# Shaping a minibinder against holo-ACP synthase

An arginine projects from a helix of the target, offering both a greasy stalk and a positively charged tip. The target is holo-ACP synthase from Faecalibaculum rodentium, and the binder is a helical protein of 79 residues. All structures and changes in binding described here come from computation, and none has been measured.

Target sequence: MIEGTGCDLVRISRIDRYLDQLETRILSQADRRLAAGFSRKRRLEFAAGRFALKESLVKAFHGTRTAGSFLIETGESGQPVVVGERLRISCSVSHDGEYAMAWVVVES

Starting binder sequence: SDDEEEQLAKDKKRLKKAKKLFKKALKILEKDPKKFEKLVAKIQKLHGKTKTDPIKIQFFLILAILWEAKQKYLAKKAQ

Computed backbone of the complex, before any changes:
């Protein structure tokens, strides 16, 4: 049964001014270590994707959870994985240089 | 356009209100955790109405700081 869905679209250039704060606030420790090896362009895309994903999760949970309550890690294939949740969460992130987009389906 | 300016003005007002609630929430967390949660919920509601990207990001950061403060409080209390 689908309990909620969410999506979010963010202009990547809007992330640039806040990159350091976002990396500190939204990335897991493992993802921060991973991003430390990226070019700035890739850091922006990665952070924008994670921001869009956390915004999508907030929508999918109907605003009952804050974005900080979700832990997102990077799977073996490079995909985002929401961890530590009882409900089944399917998600994806994509970007094209100007925008990052995420979507989420939450199932019971 | 006029629609974009109007949306930006609305979102700036929402952020100003959220910043006041944020300061209050940080002050009240240890004193009244139930009131802290009510203040966070008000900020979350304002965030949900916000469309302008730079302002959405600032809301996100405010809420992230409050969640971290809550986790530190809970960890300290568990000791």

That arginine is the target's Arg25. The binder's third helix runs past it and across a largely hydrophobic patch that includes the target's Leu22, Ile26 and Phe51, while the second helix reaches the target's Glu55 and a loop. Each design is made from, and compared with, the best one so far, called the working design.

## Around the target's Glu55 and Phe51

Problem: What happens when the binder takes His47 to Tyr in its second helix, with Ala64 to Ser and Ile65 to Leu in its third?

Solution: Predicted affinity decreases, and the edits are dropped. Tyr47 keeps the hydrogen bond to the target's Glu55 and also leans against it, while Ser64 and Leu65 still touch the target's Arg25. The binder's Ile57 loses contact with the target's Arg14, but no single edit can be blamed.

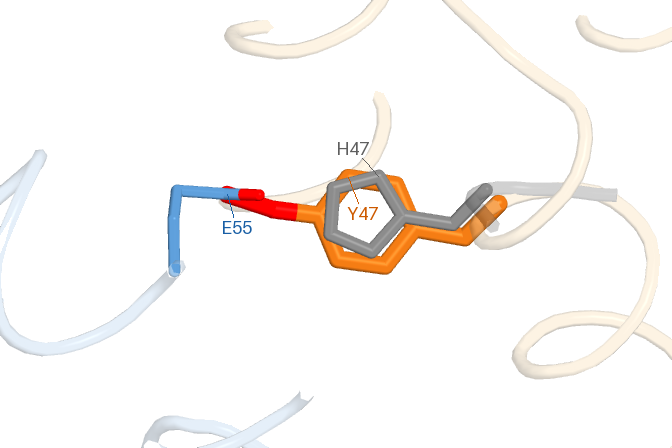
His47 to Tyr, with the old side chain gray, the new one orange and the target's Glu55 blue. These views use one predicted model apiece and draw its polar contacts as dashes; the description keeps to bonds found in a majority of the models.

Problem: How does the binder fare with Phe60 to Leu in the third helix?

Solution: Computed binding goes down, so Phe60 stays. Leucine keeps the target's Ile26, Phe51 and Ala67 as neighbors and adds Glu55, but no longer reaches Leu22 or Lys54. Its short, branched shape may fit this patch less well.

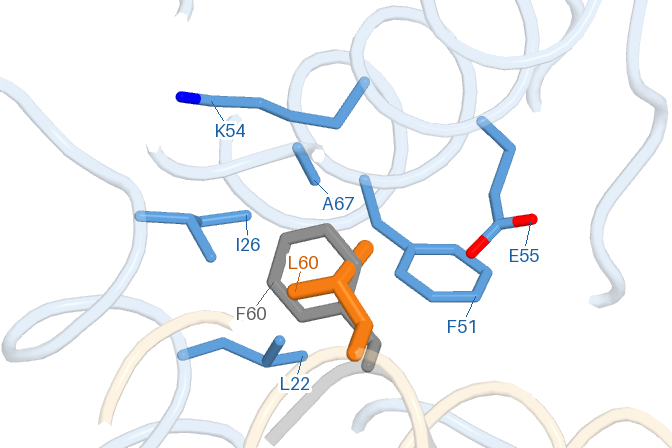
Phe60 to Leu among the target's Leu22, Ile26, Phe51, Lys54, Glu55 and Ala67.

## The face opposite the target's Arg25

Problem: One turn along the binder's helix, what does Ala64 to Arg do?

Solution: The design is far less likely to bind, by the model, and is discarded. Alanine rests against the target's Arg25, whereas the variant has no reliable placement. Crowding and repulsion between the arginines are plausible causes.

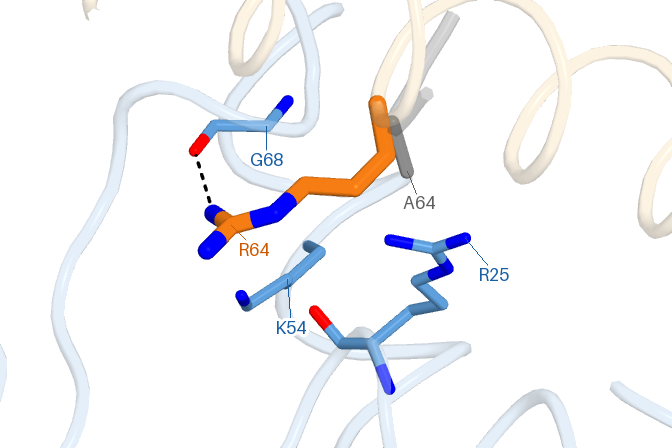
Ala64 to Arg near the target's Arg25, Lys54 and Gly68.

Problem: What follows from combining Leu61 to Ser, Ala64 to Asp and Glu68 to Tyr on the binder?

Solution: Predicted affinity decreases sharply, and none is kept. All three original residues touch the target's Arg25, with Glu68 forming a salt bridge and Leu61 also reaching the target's Tyr18, Gln21 and Leu22. The new complex is too uncertain to read. Losing hydrophobic surface and a charge pair could both contribute.

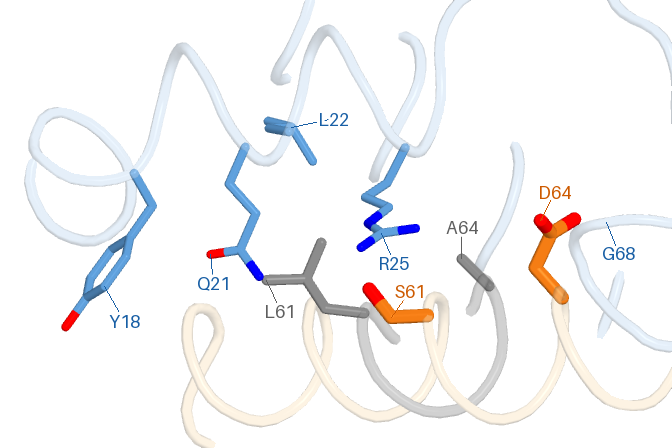
Leu61 to Ser and Ala64 to Asp with the target's Tyr18, Gln21, Leu22, Arg25 and Gly68.

Problem: What if the binder takes Val40 to Ile in the second helix, together with Leu61 to His and Ile65 to Gln?

Solution: Computed binding goes down steeply, leaving the working design unchanged. Val40 only grazes the target's Thr66, while Leu61 and Ile65 lie against the target's Arg25. More polar replacements may cover that stalk poorly, but the edits come together and no dependable complex emerges.

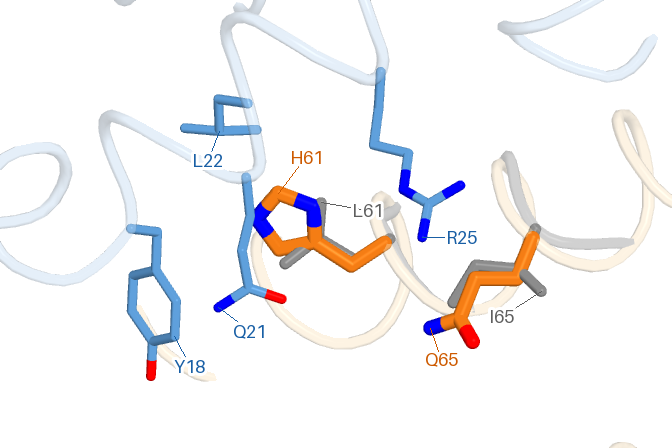
Leu61 to His and Ile65 to Gln, laid onto the earlier design's pose, with the target's Tyr18, Gln21, Leu22 and Arg25.

## The target's Glu55 and Tyr18

Problem: What is the effect of the binder edit His47 to Glu?

Solution: By the model, binding becomes much less likely, and histidine stays. Its hydrogen bond partner is the target's Glu55, so the edit would bring two negative charges together. Repulsion is only an inference, since the variant cannot be placed with confidence.

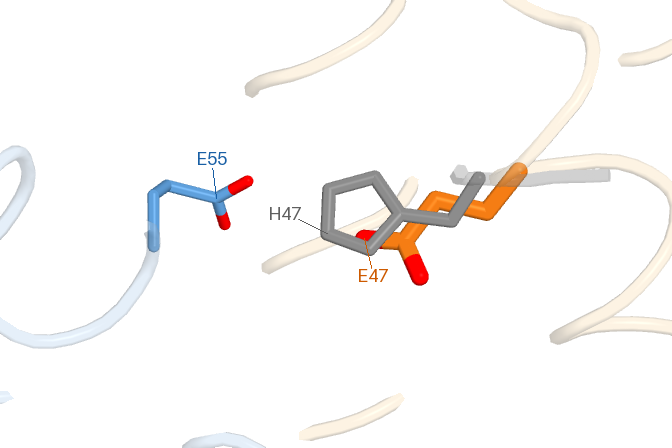
His47 to Glu beside the target's Glu55.

Problem: How does Leu61 to Met, in the binder's third helix, compare?

Solution: Predicted affinity decreases, so leucine remains. Methionine retains contact with the target's Gln21, Leu22 and Arg25 but loses Tyr18. The binder's Gln58 also loses its hydrogen bond and packing with that tyrosine, suggesting that the flexible replacement unsettles its surroundings.

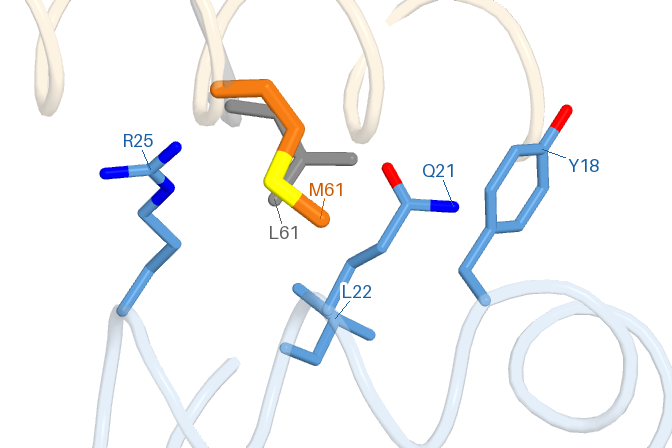
Leu61 to Met with the target's Tyr18, Gln21, Leu22 and Arg25.

Problem: Back on the binder's second helix, what does His47 to Leu do?

Solution: There is a large drop in computed binding, and the edit is rejected. Leucine cannot replace histidine's hydrogen bond to the target's Glu55 and may shield that charge from water without compensation. No trustworthy structure is available to confirm this.

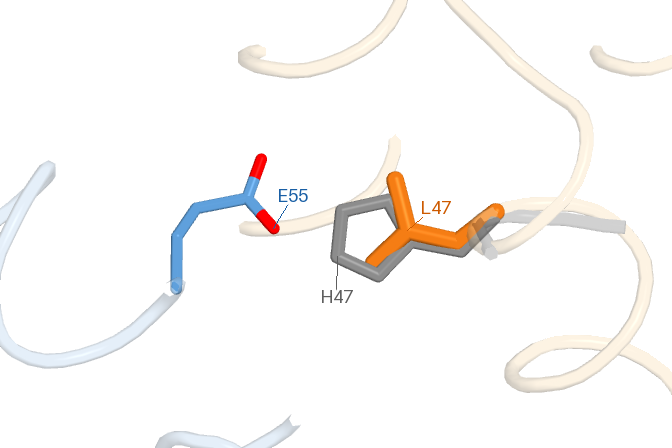
His47 to Leu beside the target's Glu55.

## The target's Arg25 and Arg14

Problem: What comes of Ile65 to Tyr in the binder's third helix?

Solution: Predicted affinity is about the same, and Ile65 is retained. Either side chain lies against the target's Arg25, so the position appears to have room for a ring. Elsewhere, the binder's Lys56 comes near the like-charged Lys59 of the target.

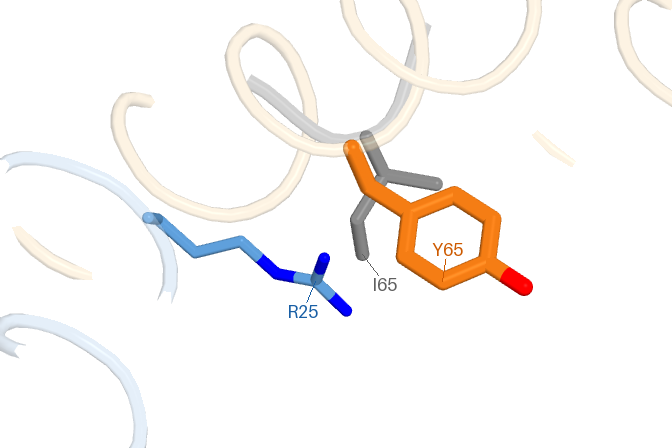
Ile65 to Tyr beside the target's Arg25.

Problem: Near the start of that helix, how does Asp53 to Ile fare?

Solution: Computed binding hardly moves, and Asp53 stays. Isoleucine gives up a hydrogen bond to the backbone of the target's Arg11, keeps touching its Arg14 and adds its Val10. The binder's Lys56 gains a salt bridge to the target's Glu55 but nears Lys59, and the binder's Ile57 leaves the target's Arg14. These gains and losses may cancel.

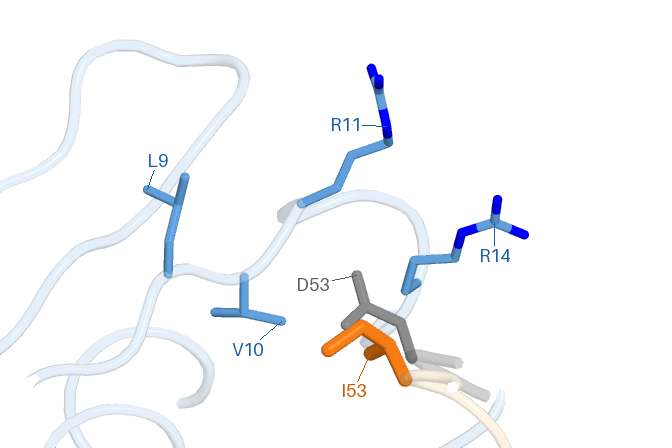
Asp53 to Ile with the target's Leu9, Val10, Arg11 and Arg14.

Problem: What happens with the binder edit Ala64 to Ile?

Solution: Predicted affinity increases greatly, and this becomes the working design. Alanine touches only the target's Arg25, whereas isoleucine also reaches Ile26 and Ala67, probably filling spare hydrophobic space. The binder's Gln44 gains a hydrogen bond to the backbone of the target's Gly63, and its Phe60 meets the target's Glu55. Some packing is lost: the binder's Ile57 with the target's Leu22, and the binder's Leu61 and Glu68 with the target's Arg25.

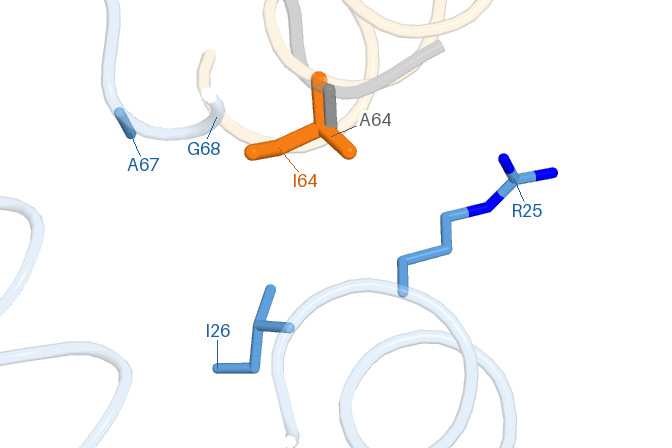
Ala64 to Ile with the target's Arg25, Ile26, Ala67 and Gly68.

## From the target's Asp8 to Phe51

Problem: With Ile64 in place, what does Lys56 to Arg do in the same binder helix?

Solution: Computed binding goes up, and Arg56 is carried forward. Lysine forms a salt bridge with the target's Asp8. Arginine keeps it, adds one with the target's Glu55, hydrogen bonds to the backbone of Leu9 and rests against Phe51. Its broad, flat guanidinium group seems suited to serving several partners at once.

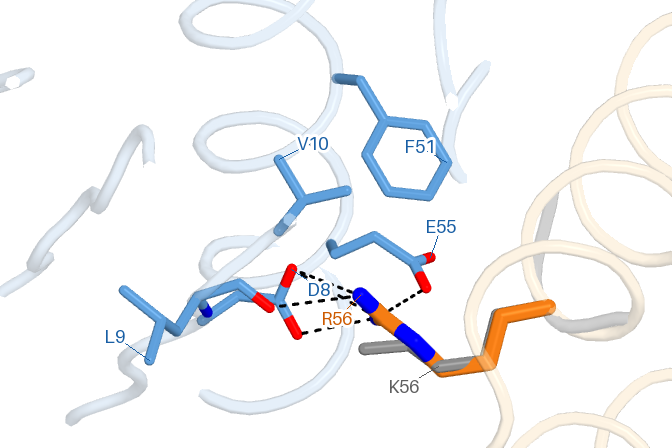
Lys56 to Arg with the target's Asp8, Leu9, Val10, Phe51 and Glu55.

Problem: What results from Phe36 to His and Glu37 to Asp in the binder's second helix, along with Phe60 to Met?

Solution: The design is more likely to bind, by the model, and all three edits join the working design. Positions 36 and 37 have no consistent target contact before or after. Met60 keeps the target's Phe51, Lys54, Glu55 and Ala67 but releases Leu22 and Ile26. The binder's Ile57 picks up the target's Ile15 and Leu22, and its Leu61 trades the target's Tyr18 for Arg25. Flexible methionine may let the helix settle, though its contribution is not isolated.

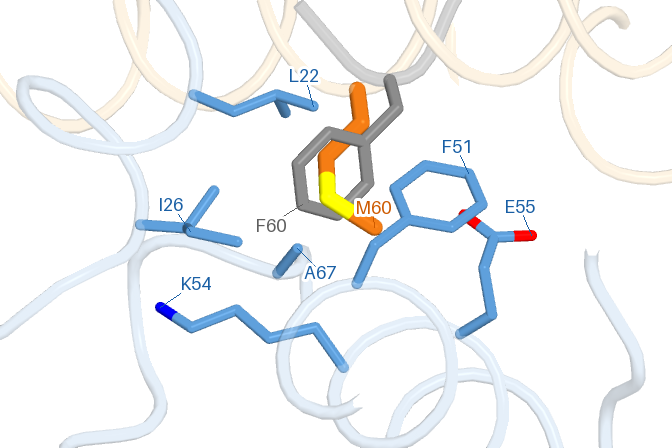
Phe60 to Met among the target's Leu22, Ile26, Phe51, Lys54, Glu55 and Ala67.

## The charges of the target's Arg25 and Glu55

Problem: Farther along the binder's third helix, what does Glu68 to Leu do?

Solution: Predicted affinity decreases by a wide margin, so glutamate stays. The salt bridge to the target's Arg25 disappears, and leucine scarcely brushes that residue. The binder's His47 also loses its hydrogen bond to the target's Glu55, and its Asp53 lets go of the target's Val10 and Arg11. The bridge may help position the whole binder.

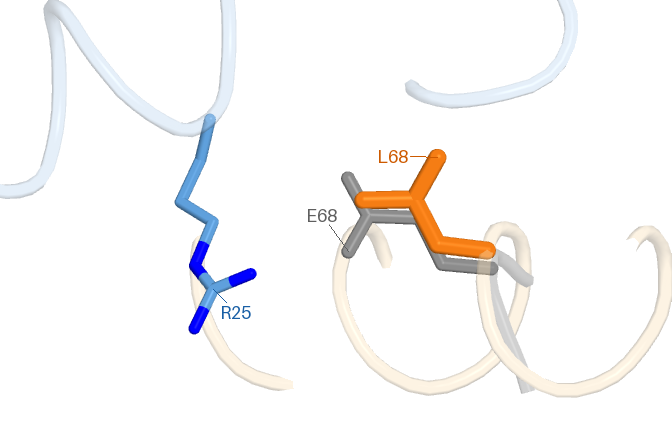
Glu68 to Leu beside the target's Arg25.

Problem: How does the binder respond to His47 to Lys?

Solution: It is about as likely to bind, by the model, and His47 is kept. A salt bridge replaces the hydrogen bond to the target's Glu55. The cost of restraining and partly dehydrating lysine may offset the attraction.

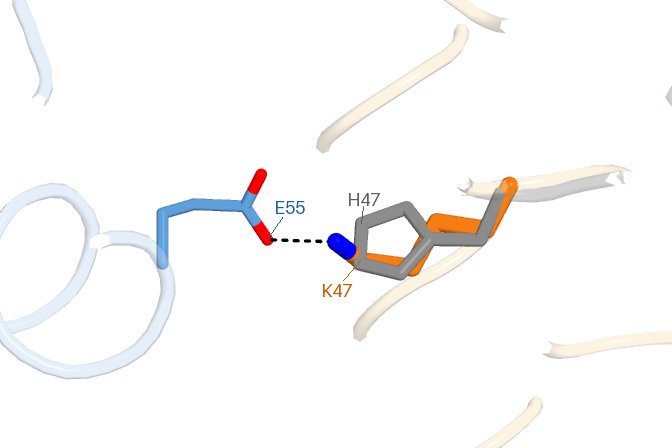
His47 to Lys beside the target's Glu55.

Problem: What follows from the binder edit Glu68 to Arg?

Solution: Computed binding goes far down, and the edit is dropped. Arginine lies against the target's Arg25 and hydrogen bonds to its backbone and that of Thr24, but like charges now replace the salt bridge. The binder's Asp53 loses the target's Val10 and Arg11, and its Arg56 loses the bridge to the target's Asp8. The new hydrogen bonds apparently cannot compensate.

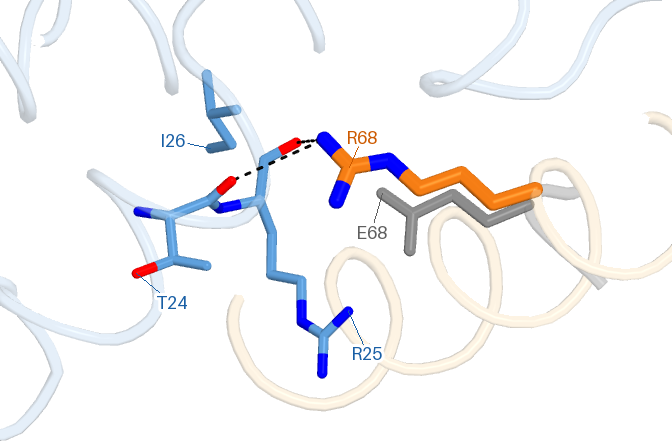
Glu68 to Arg with the target's Thr24, Arg25 and Ile26.

Problem: What does His47 to Asn do to the binder?

Solution: Predicted affinity stays roughly level, and the working design is unchanged. Asparagine makes no lasting target contact, so the hydrogen bond to the target's Glu55 looks dispensable here. The earlier results with glutamate and leucine may reflect what those side chains introduce, although they come from a different working design.

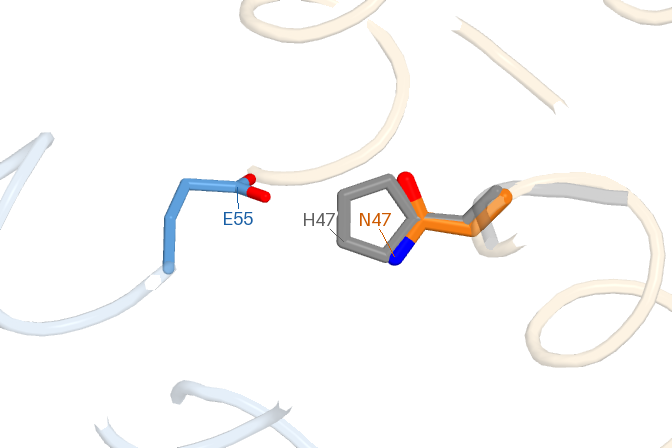
His47 to Asn beside the target's Glu55.

## The whole interface

The best design overall carries Phe36 to His, Glu37 to Asp, Lys56 to Arg, Phe60 to Met and Ala64 to Ile. Its predicted affinity is far above that of the starting binder, and its interface is modelled with confidence.

Final binder sequence: SDDEEEQLAKDKKRLKKAKKLFKKALKILEKDPKKHDKLVAKIQKLHGKTKTDPIRIQFMLILIILWEAKQKYLAKKAQ

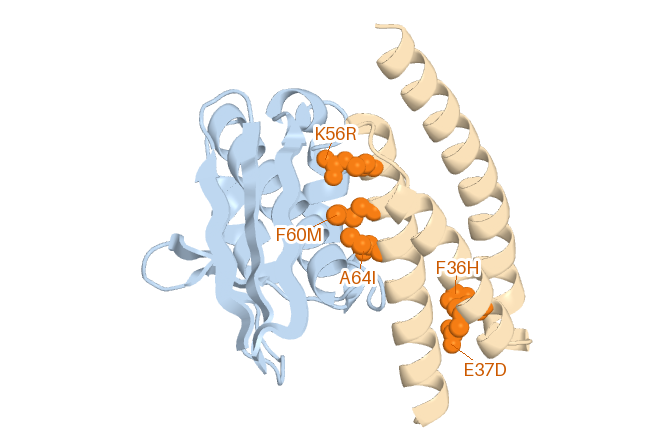
The final complex, with the target pale blue, the binder pale orange and the side chains that differ from the start as orange spheres.

The predictions favor a hydrophobic stripe along the binder's third helix, at positions 57, 60, 61 and 64. Isoleucine at 64 gives the clearest gain, reaching the target's Ile26 and Ala67. Leucine is preferred to methionine at 61. At 60, phenylalanine does better than leucine, and methionine appears in the best design, though only tested alongside other edits.

Around that stripe, the predictions favor complementary charges: Arg56 for the target's Asp8 and Glu55, and Glu68 for the target's Arg25. Other binder positions are more forgiving, with 47 accepting histidine, lysine or asparagine, 53 accepting aspartate or isoleucine, and 65 accepting isoleucine or tyrosine. The binder's Gln44, Pro54, Ile57, Gln58 and Trp67 also contact the target, but their preferences are untested.

By the model, the binder should avoid arginine at 64 or 68, glutamate or leucine at 47, and loss of the acid at 68. Polar replacements within the stripe also look unfavorable, although much of that evidence comes from combined edits.